# Changing a minibinder against a bacterial TNase-like domain-containing protein

The target is a bacterial TNase-like domain-containing protein.

Target sequence: MKKLITTLMISTLFFSACDRGAASPPPSNNSTDETITYRVIDVYDGDTIELDDGQTVRLVGINTPEMNYGGTPEPCAQEATDYTTAVSLYKDCYLVYNTSVGDSIDPYDRTLAFVHILPDSFCLNIEIVRAGWSEDWDYYPVRSDYEVLFEEAEAEAIAAGRGIWDPGENCD

Starting binder sequence: MDEDRFVIVVGGRRQELTLEEAVRLADRLGPERFAKLARSPRVLKFSEEQLRVVLEALRERRAARQ

The predicted pose of the binder on its target:
């Protein structure tokens, strides 16, 4: 399957019936391989969640304002955390790893992944950016099949003045 | 039933919550942060009456834990 560009989604093909409205298409497997699913059982902050198998996932490509537990939360850290909680907590998901361009585990033993929330398969990482709770954070490279989606989500959030892009939120 | 359609919106997609699911979310966030989120038209599309119903149910759930 060609997955290189958003144009990949244009296709008539097999998954094309409703590609753009609802969910990011599952990227790579054009066969019906079994996908391991998890459930989100906790949200630590806007970019960090816990799954039912005990793993902690750090959402790749984003950097929400920090909660700084034990210290002072950055402005809007709680708002970002509440958004991630509302849209992901207790939902089933599957993971896509950034392994083609980086590690899948960080030095703190967190899984580095894109989290797709079921049944719609929307990418949690991208929707956090679209909602305005993180910039498209390119400090680390992300897979090319996600790169444009992050850029488009950030552009939408900026244009709509959402979250950190809303002067009234004072996220500084 | 019809009045129990509590809606979350993610990326333009609508997801429905049952009353119990909405109350679990409100219990996790606390009533003040849940209300703030429910009044944001971008995430929760709750009417003020729906918000009141959830917060009353949360209050009852918390009282029952005593």
């Amino acid at each position: 399957m060609k997955k290189l560009i958003t144009t990949l989604m244009i296709s008539t093909l097999f998954f094309s019936a409703c590609d753009r409205g609802a969910a990011s298409p599952p990227p790579s497997n054009n066969s019906t391989d079994e996908t391991i699913t998890y459930r989100v059982i906790d949200v630590y902050d806007g970019d960090t969640i816990e799954l039912d198998d005990g793993q902690t996932v750090r959402l790749v490509g984003i950097n929400t304002p920090e909660m700084n537990y034990g210290g002072t939360p950055e402005p809007c850290a709680q708002e970002a955390t509440d958004y991630t909680t509302a849209v992901s907590l207790y939902k089933d998901c599957y993971l896509v790893y950034n392994t083609s361009v980086g590690d899948s585990i960080d030095p703190y033993d967190r899984t580095l992944a894109f989290v797709h929330i079921l049944p719609d398969s929307f990418c949690l990482n991208i929707e956090i950016v679209r909602a305005g709770w993180s910039e498209d954070w390119d400090y680390y490279p992300v897979r090319s099949d996600y790169e444009v989606l992050f850029e488009e989500a950030e552009a939408e959030a900026i244009a709509a003045g959402r979250g950190i892009w809303d002067p009234g939120e004072n996220c500084d | 039933m019809d009045e129990d359609r509590f809606v979350i919106v993610v990326g333009g997609r609508r997801q429905e919550l049952t009353l119990e699911e909405a109350v679990r979310l409100a219990d996790r966030l606390g009533p003040e942060r849940f209300a703030k989120l429910a009044r944001s038209p971008r995430v929760l599309k709750f009417s003020e009456e729906q918000l009141r119903v959830v917060l009353e149910a949360l209050r009852e759930r918390r009282a029952a834990r005593q």

Every structure and outcome here comes from computer prediction, not from an assay.

## The binder's strands and their surroundings

The first variant changes the binder with R13Q, R24E and R33A, and predicted binding is greatly reduced. R13 on strand 2 forms a salt bridge with target E127, R24 on helix 1 lies against target Y90, and R33 on helix 2 pairs with target D82. Their shorter replacements only graze the target. Losing positive charge opposite acidic residues probably matters, though no single change can be blamed. The starting design remains the template, the best design so far, on which the next variant is built.

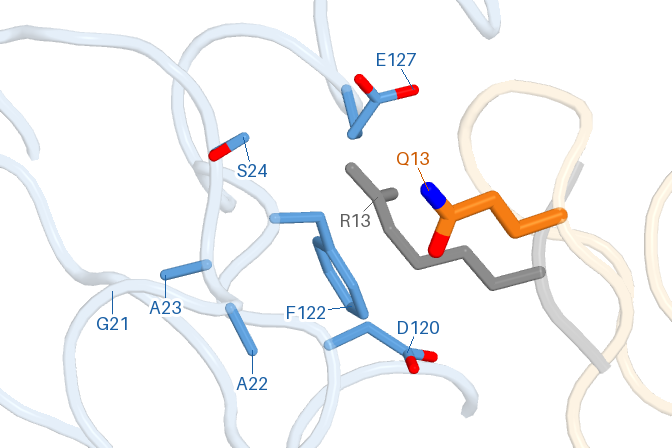
R13Q near target D120, F122 and E127, with the old side chain gray, the new one orange and target residues blue. These views use one predicted model apiece and draw its polar contacts as dashes; the text goes by what most predictions agree on, which may be fewer bonds.

Q15F with K45R comes out ahead in the prediction. On strand 2, Q15 hydrogen-bonds to target K91 and D120, whereas F15 rests against target D120 and F122. Binder I8 also gains contact with target V87, and binder R13 a salt bridge to target D120. Loop position 45 has no lasting contact either way, so aromatic packing is the likelier cause. Both changes enter the template.

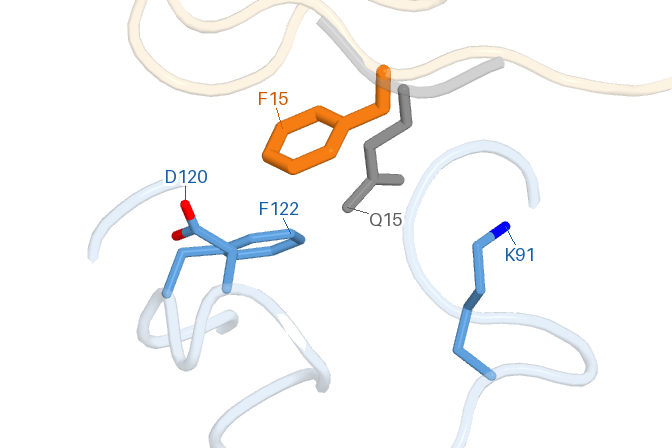
Q15F with target K91, D120 and F122.

Combining R14E, S40N and E49A is computed to be favorable. These positions, on strand 2, a loop and helix 3, make no stable contact with the target before or after, so contacts do not explain the result. All three changes are carried forward.

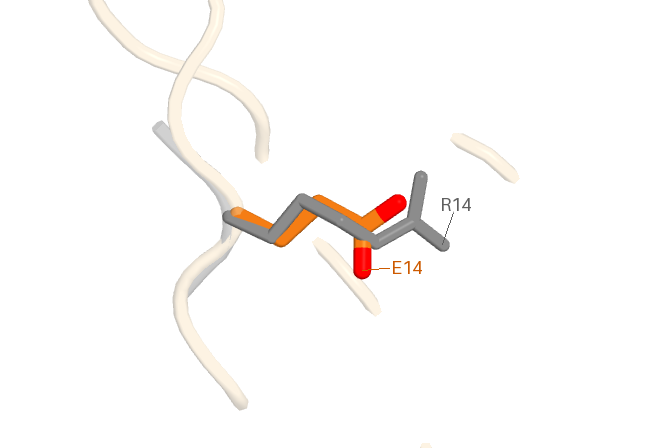
R14E, with no target residue close enough to be drawn.

V10E plus G11R is predicted to diminish binding sharply, and the variant is dropped. In the template, V10 on strand 1 nestles against target V87, F122 and E127, while the backbone of loop residue G11 hydrogen-bonds to that same E127. The variant has no reliable modelled position on the target. A glutamate plausibly suits neither the nonpolar patch nor its acidic neighbor, and replacing glycine may strain the loop.

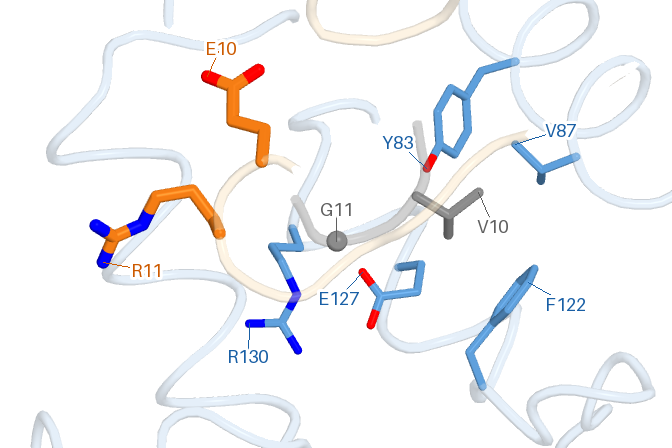
V10E and G11R laid onto the earlier design's pose, near target Y83, V87, F122, E127 and R130.

## Strand 2 and the helices

With L17R and L37M, predicted binding is improved. L17 on strand 2 only brushes target K91; R17 forms a salt bridge with target D120, despite lying near the positive K91. On helix 2, M37 keeps leucine's contact with target D82 and adds target A86. Binder R13 also gains a hydrogen bond to the backbone of target S121. Either the new charge pair or the wider packing could be responsible, and both changes join the template.

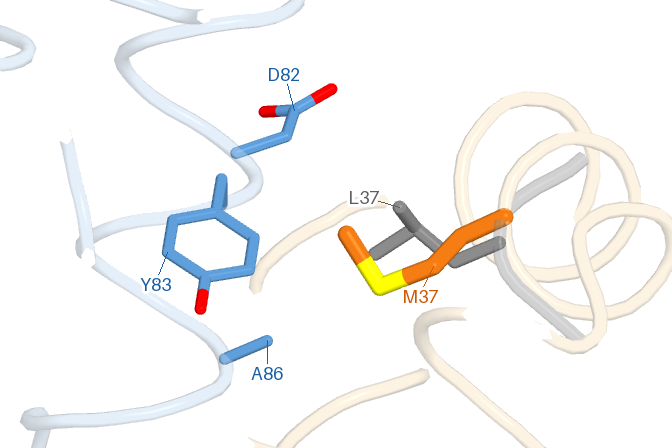
L37M with target D82, Y83 and A86.

R17K and R33M together come out far behind in the prediction, leaving the template as it is. The arginines they replace pair with target D120 and D82, respectively, and the variant cannot be placed with confidence. Methionine cannot form a salt bridge; lysine can, but lacks arginine's broad hydrogen-bonding group.

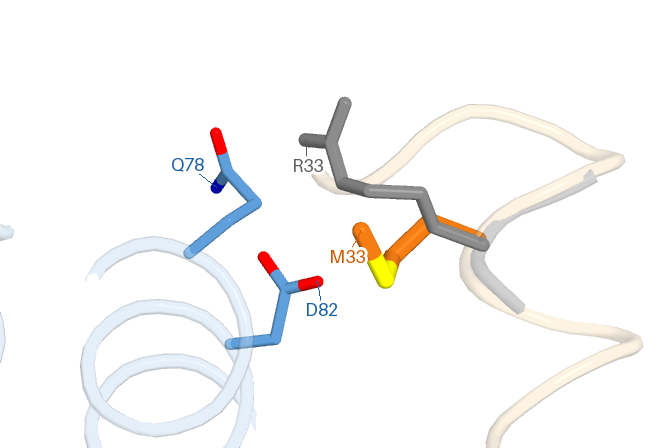
R33M laid onto the earlier design's pose, beside target Q78 and D82.

The pair F15E and R33Y is computed to be strongly unfavorable and is not kept. No dependable binding arrangement emerges. Glutamate would bring a negative charge near target D120 while giving up the ring that meets target F122. Tyrosine would forfeit the charge pair with target D82.

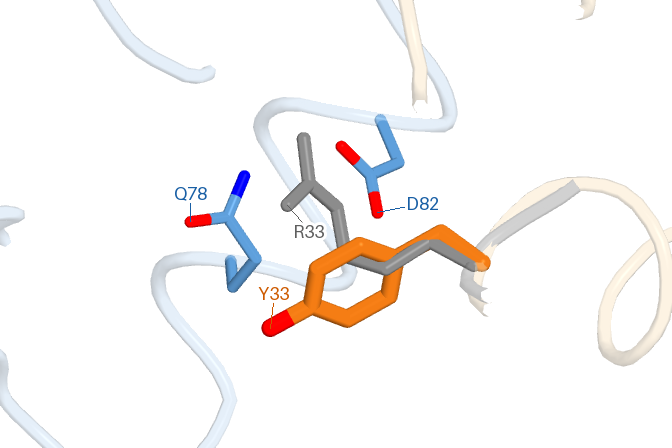
R33Y laid onto the earlier design's pose, beside target Q78 and D82.

For F15V with L29T, predicted binding is much reduced, so the template stays. V15 still meets target D120 but no longer reaches target F122. On helix 1, L29 lies against target D82 and T85, whereas T29 merely skims T85. Binder I8 and M37 also lose contact with target A86, and binder R33 its packing against target D82. The smaller side chains seem to loosen the whole interface.

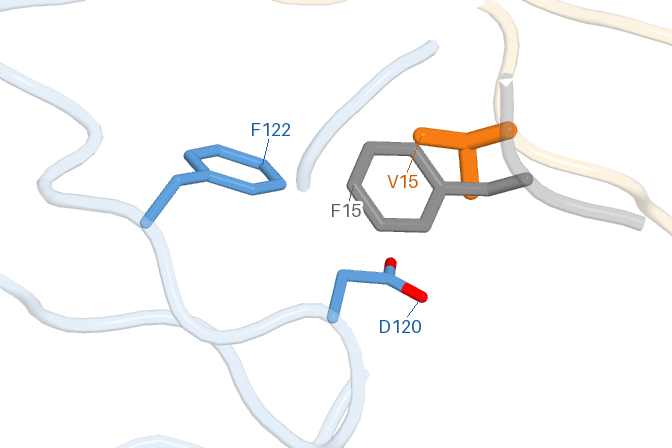
F15V with target D120 and F122.

A variant with R17M, E21G and L25G falls far behind in the prediction and is discarded. Its placement is uncertain. It removes the charge that pairs with target D120, a helix 1 glutamate that grazes target K91, and a leucine that covers target T85 and A86. Two glycines may also destabilize that helix.

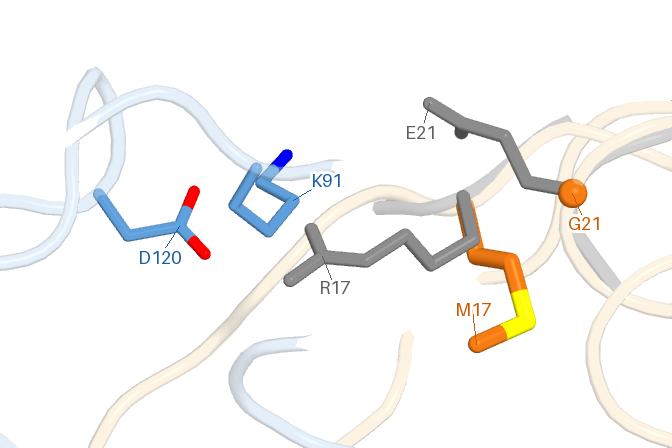
R17M and E21G laid onto the earlier design's pose, near target K91 and D120.

## Side chains facing the target helix around A86

V10L with M37Y is predicted to diminish binding greatly, and neither change is retained. The model finds no convincing fit. Both side chains grow, one where valine meets target V87, F122 and E127, the other where methionine meets target D82 and A86. Crowding at either site is a reasonable guess.

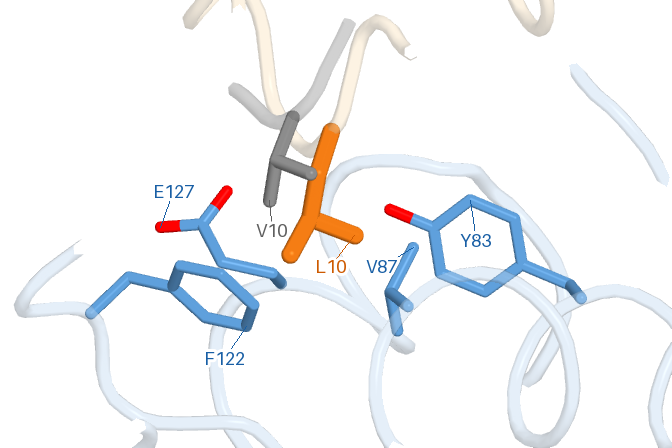
V10L laid onto the earlier design's pose, among target Y83, V87, F122 and E127.

Introducing R17Y and M37H leaves the design far behind in the prediction, and the template holds. Y17 lies against target K91 and hydrogen-bonds to the backbone of target A86, but the salt bridge to target D120 is gone. H37 hydrogen-bonds to target D82 while losing target A86. Binder R13 also loses its bond to target S121, and binder R33 its packing on target D82. The new hydrogen bonds apparently do not repay these losses.

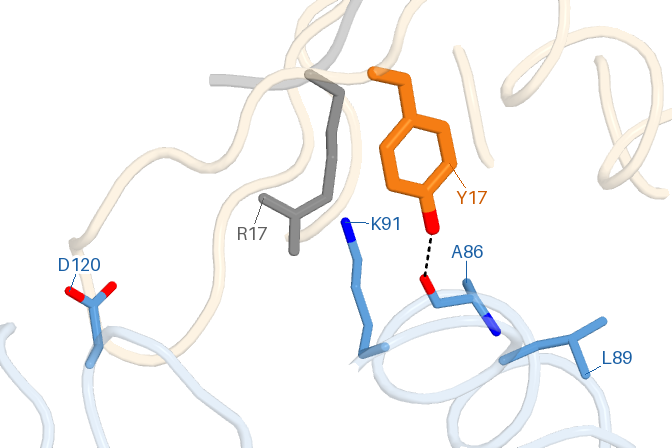
R17Y with target A86, L89, K91 and D120.

V10W, R17Q and R28W are together computed to be highly unfavorable and are set aside. The variant settles into no trustworthy position. In the template, R28 on helix 1 forms a salt bridge with target D42, hydrogen-bonds to the backbone of target V43 and lies along target L89. Removing its charge and that of binder R17 may be costly, as may tryptophan's bulk at position 10.

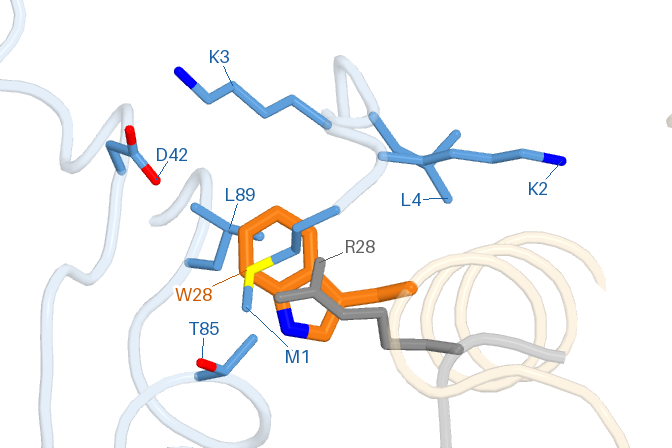
R28W with target D42, T85, L89 and M1 through L4.

With L25V and R28Y, predicted binding is reduced, and the template is kept. Y28 preserves much of arginine's role: it hydrogen-bonds to target D42 and the target V43 backbone, and rests on target T85 and L89. Binder R33 gains a hydrogen bond to target Q78. However, the salt bridge to target D42 disappears, V25 only grazes target A86 and L89, and binder I8 loses target A86. Tyrosine's partial mimicry may be why the decline is not steeper.

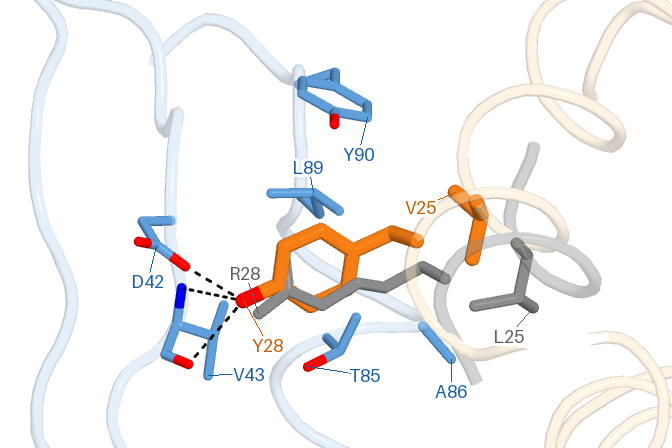
R28Y and L25V with target D42, V43, T85, A86, L89 and Y90.

## The strands and the edges of the interface

F15V paired with R17I comes out far behind in the prediction and is not adopted. V15 again falls short of target F122, and I17 brushes target K91 without pairing with target D120. Binder I8 loses target A86, and binder R13 its bond to target S121. Leucine served at position 17 in earlier templates, which casts suspicion on the missing ring, although the changes are not tested separately.

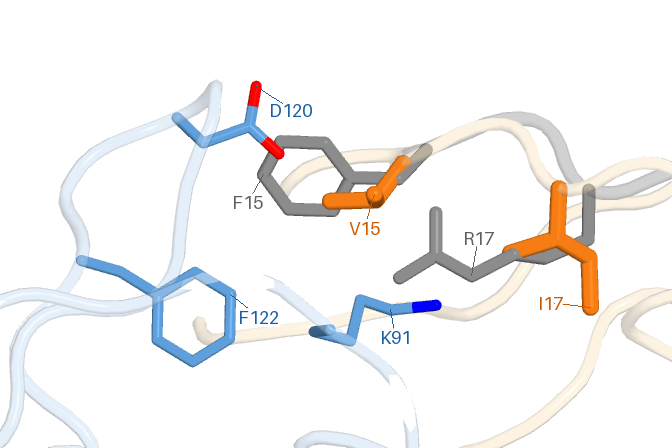
F15V and R17I with target K91, D120 and F122.

I8M plus V10K is predicted to diminish binding severely, so the template stands. No confident complex is modelled. I8 on strand 1 normally sits against target A86 and V87. Lysine could in principle pair with target E127, but it would put a long, charged side chain on the patch formed by target V87 and F122.

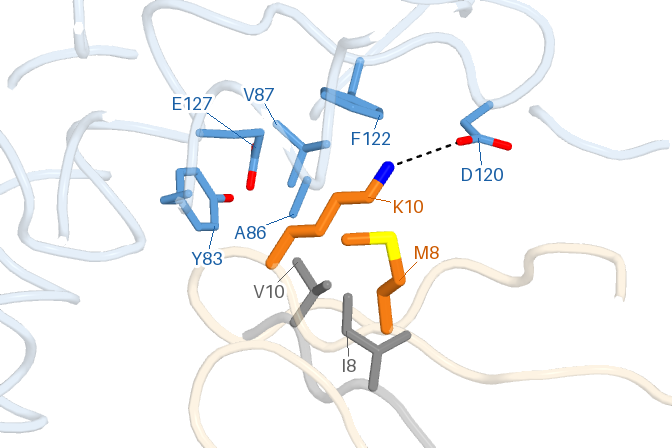
V10K and I8M with target Y83, A86, V87, D120, F122 and E127.

After E21D and R24K on helix 1, predicted binding is essentially unchanged, and the template is not replaced. D21 gives up a faint contact with target K91. K24 lies against target Y90 as arginine does, without arginine's close approach to the like-charged target R39. These conservative changes appear to preserve what matters.

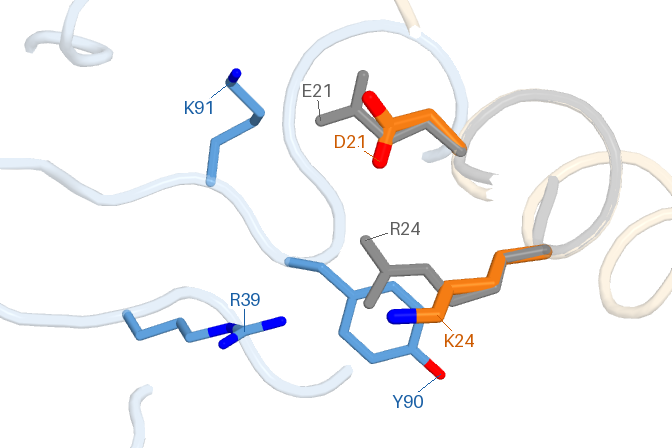
R24K and E21D with target R39, Y90 and K91.

I8V with R42G comes out about level in the prediction, and the template again stays. V8 loses target A86 and only skims target V87. In a binder loop, G42 gives up arginine's packing against target R162, along with the close approach of two positive charges. These contacts may matter little, or losses and relief may cancel.

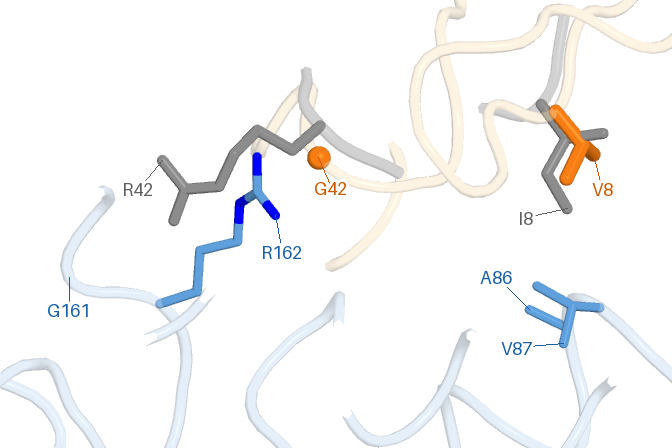
I8V and R42G with target A86, V87, G161 and R162.

## The resulting interface

The best design carries R14E, Q15F, L17R, L37M, S40N, K45R and E49A. It comes out far ahead of the start in the prediction, with a confidently modelled interface.

Final binder sequence: MDEDRFVIVVGGREFERTLEEAVRLADRLGPERFAKMARNPRVLRFSEAQLRVVLEALRERRAARQ

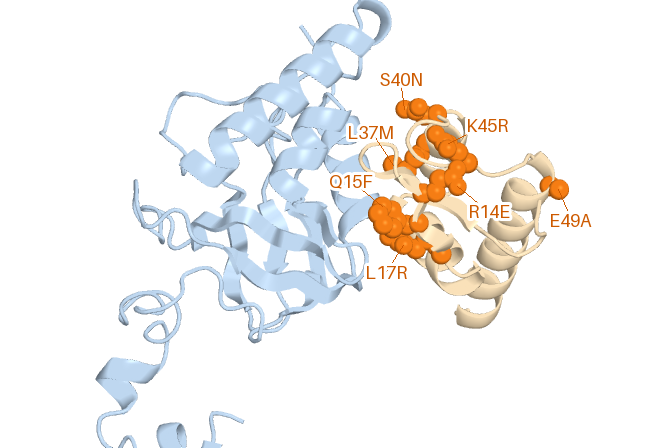
The whole final complex, with the target pale blue, the binder pale orange and side chains that differ from the start as orange spheres.

The predictions favor close nonpolar packing around target T85, A86, V87 and F122. On the binder, that means a compact valine at 10 beside the backbone hydrogen bond of G11, an aromatic ring at 15, leucines at 25 and 29, and methionine at 37.

Around this packing, they favor binder arginines facing the target's acids: R17 with target D120, R28 with target D42 and R33 with target D82. Binder K36 adds a salt bridge to target E79, and binder R13 bonds to the target S121 backbone. Binder positions 8, 21, 24 and 42 appear to tolerate some change.

The predictions argue against bulk or charge at binder position 10, smaller side chains at 15, 25 and 29, and replacing the salt-bridging arginines. Because every variant combines changes, each of these preferences is an inference from the overall pattern.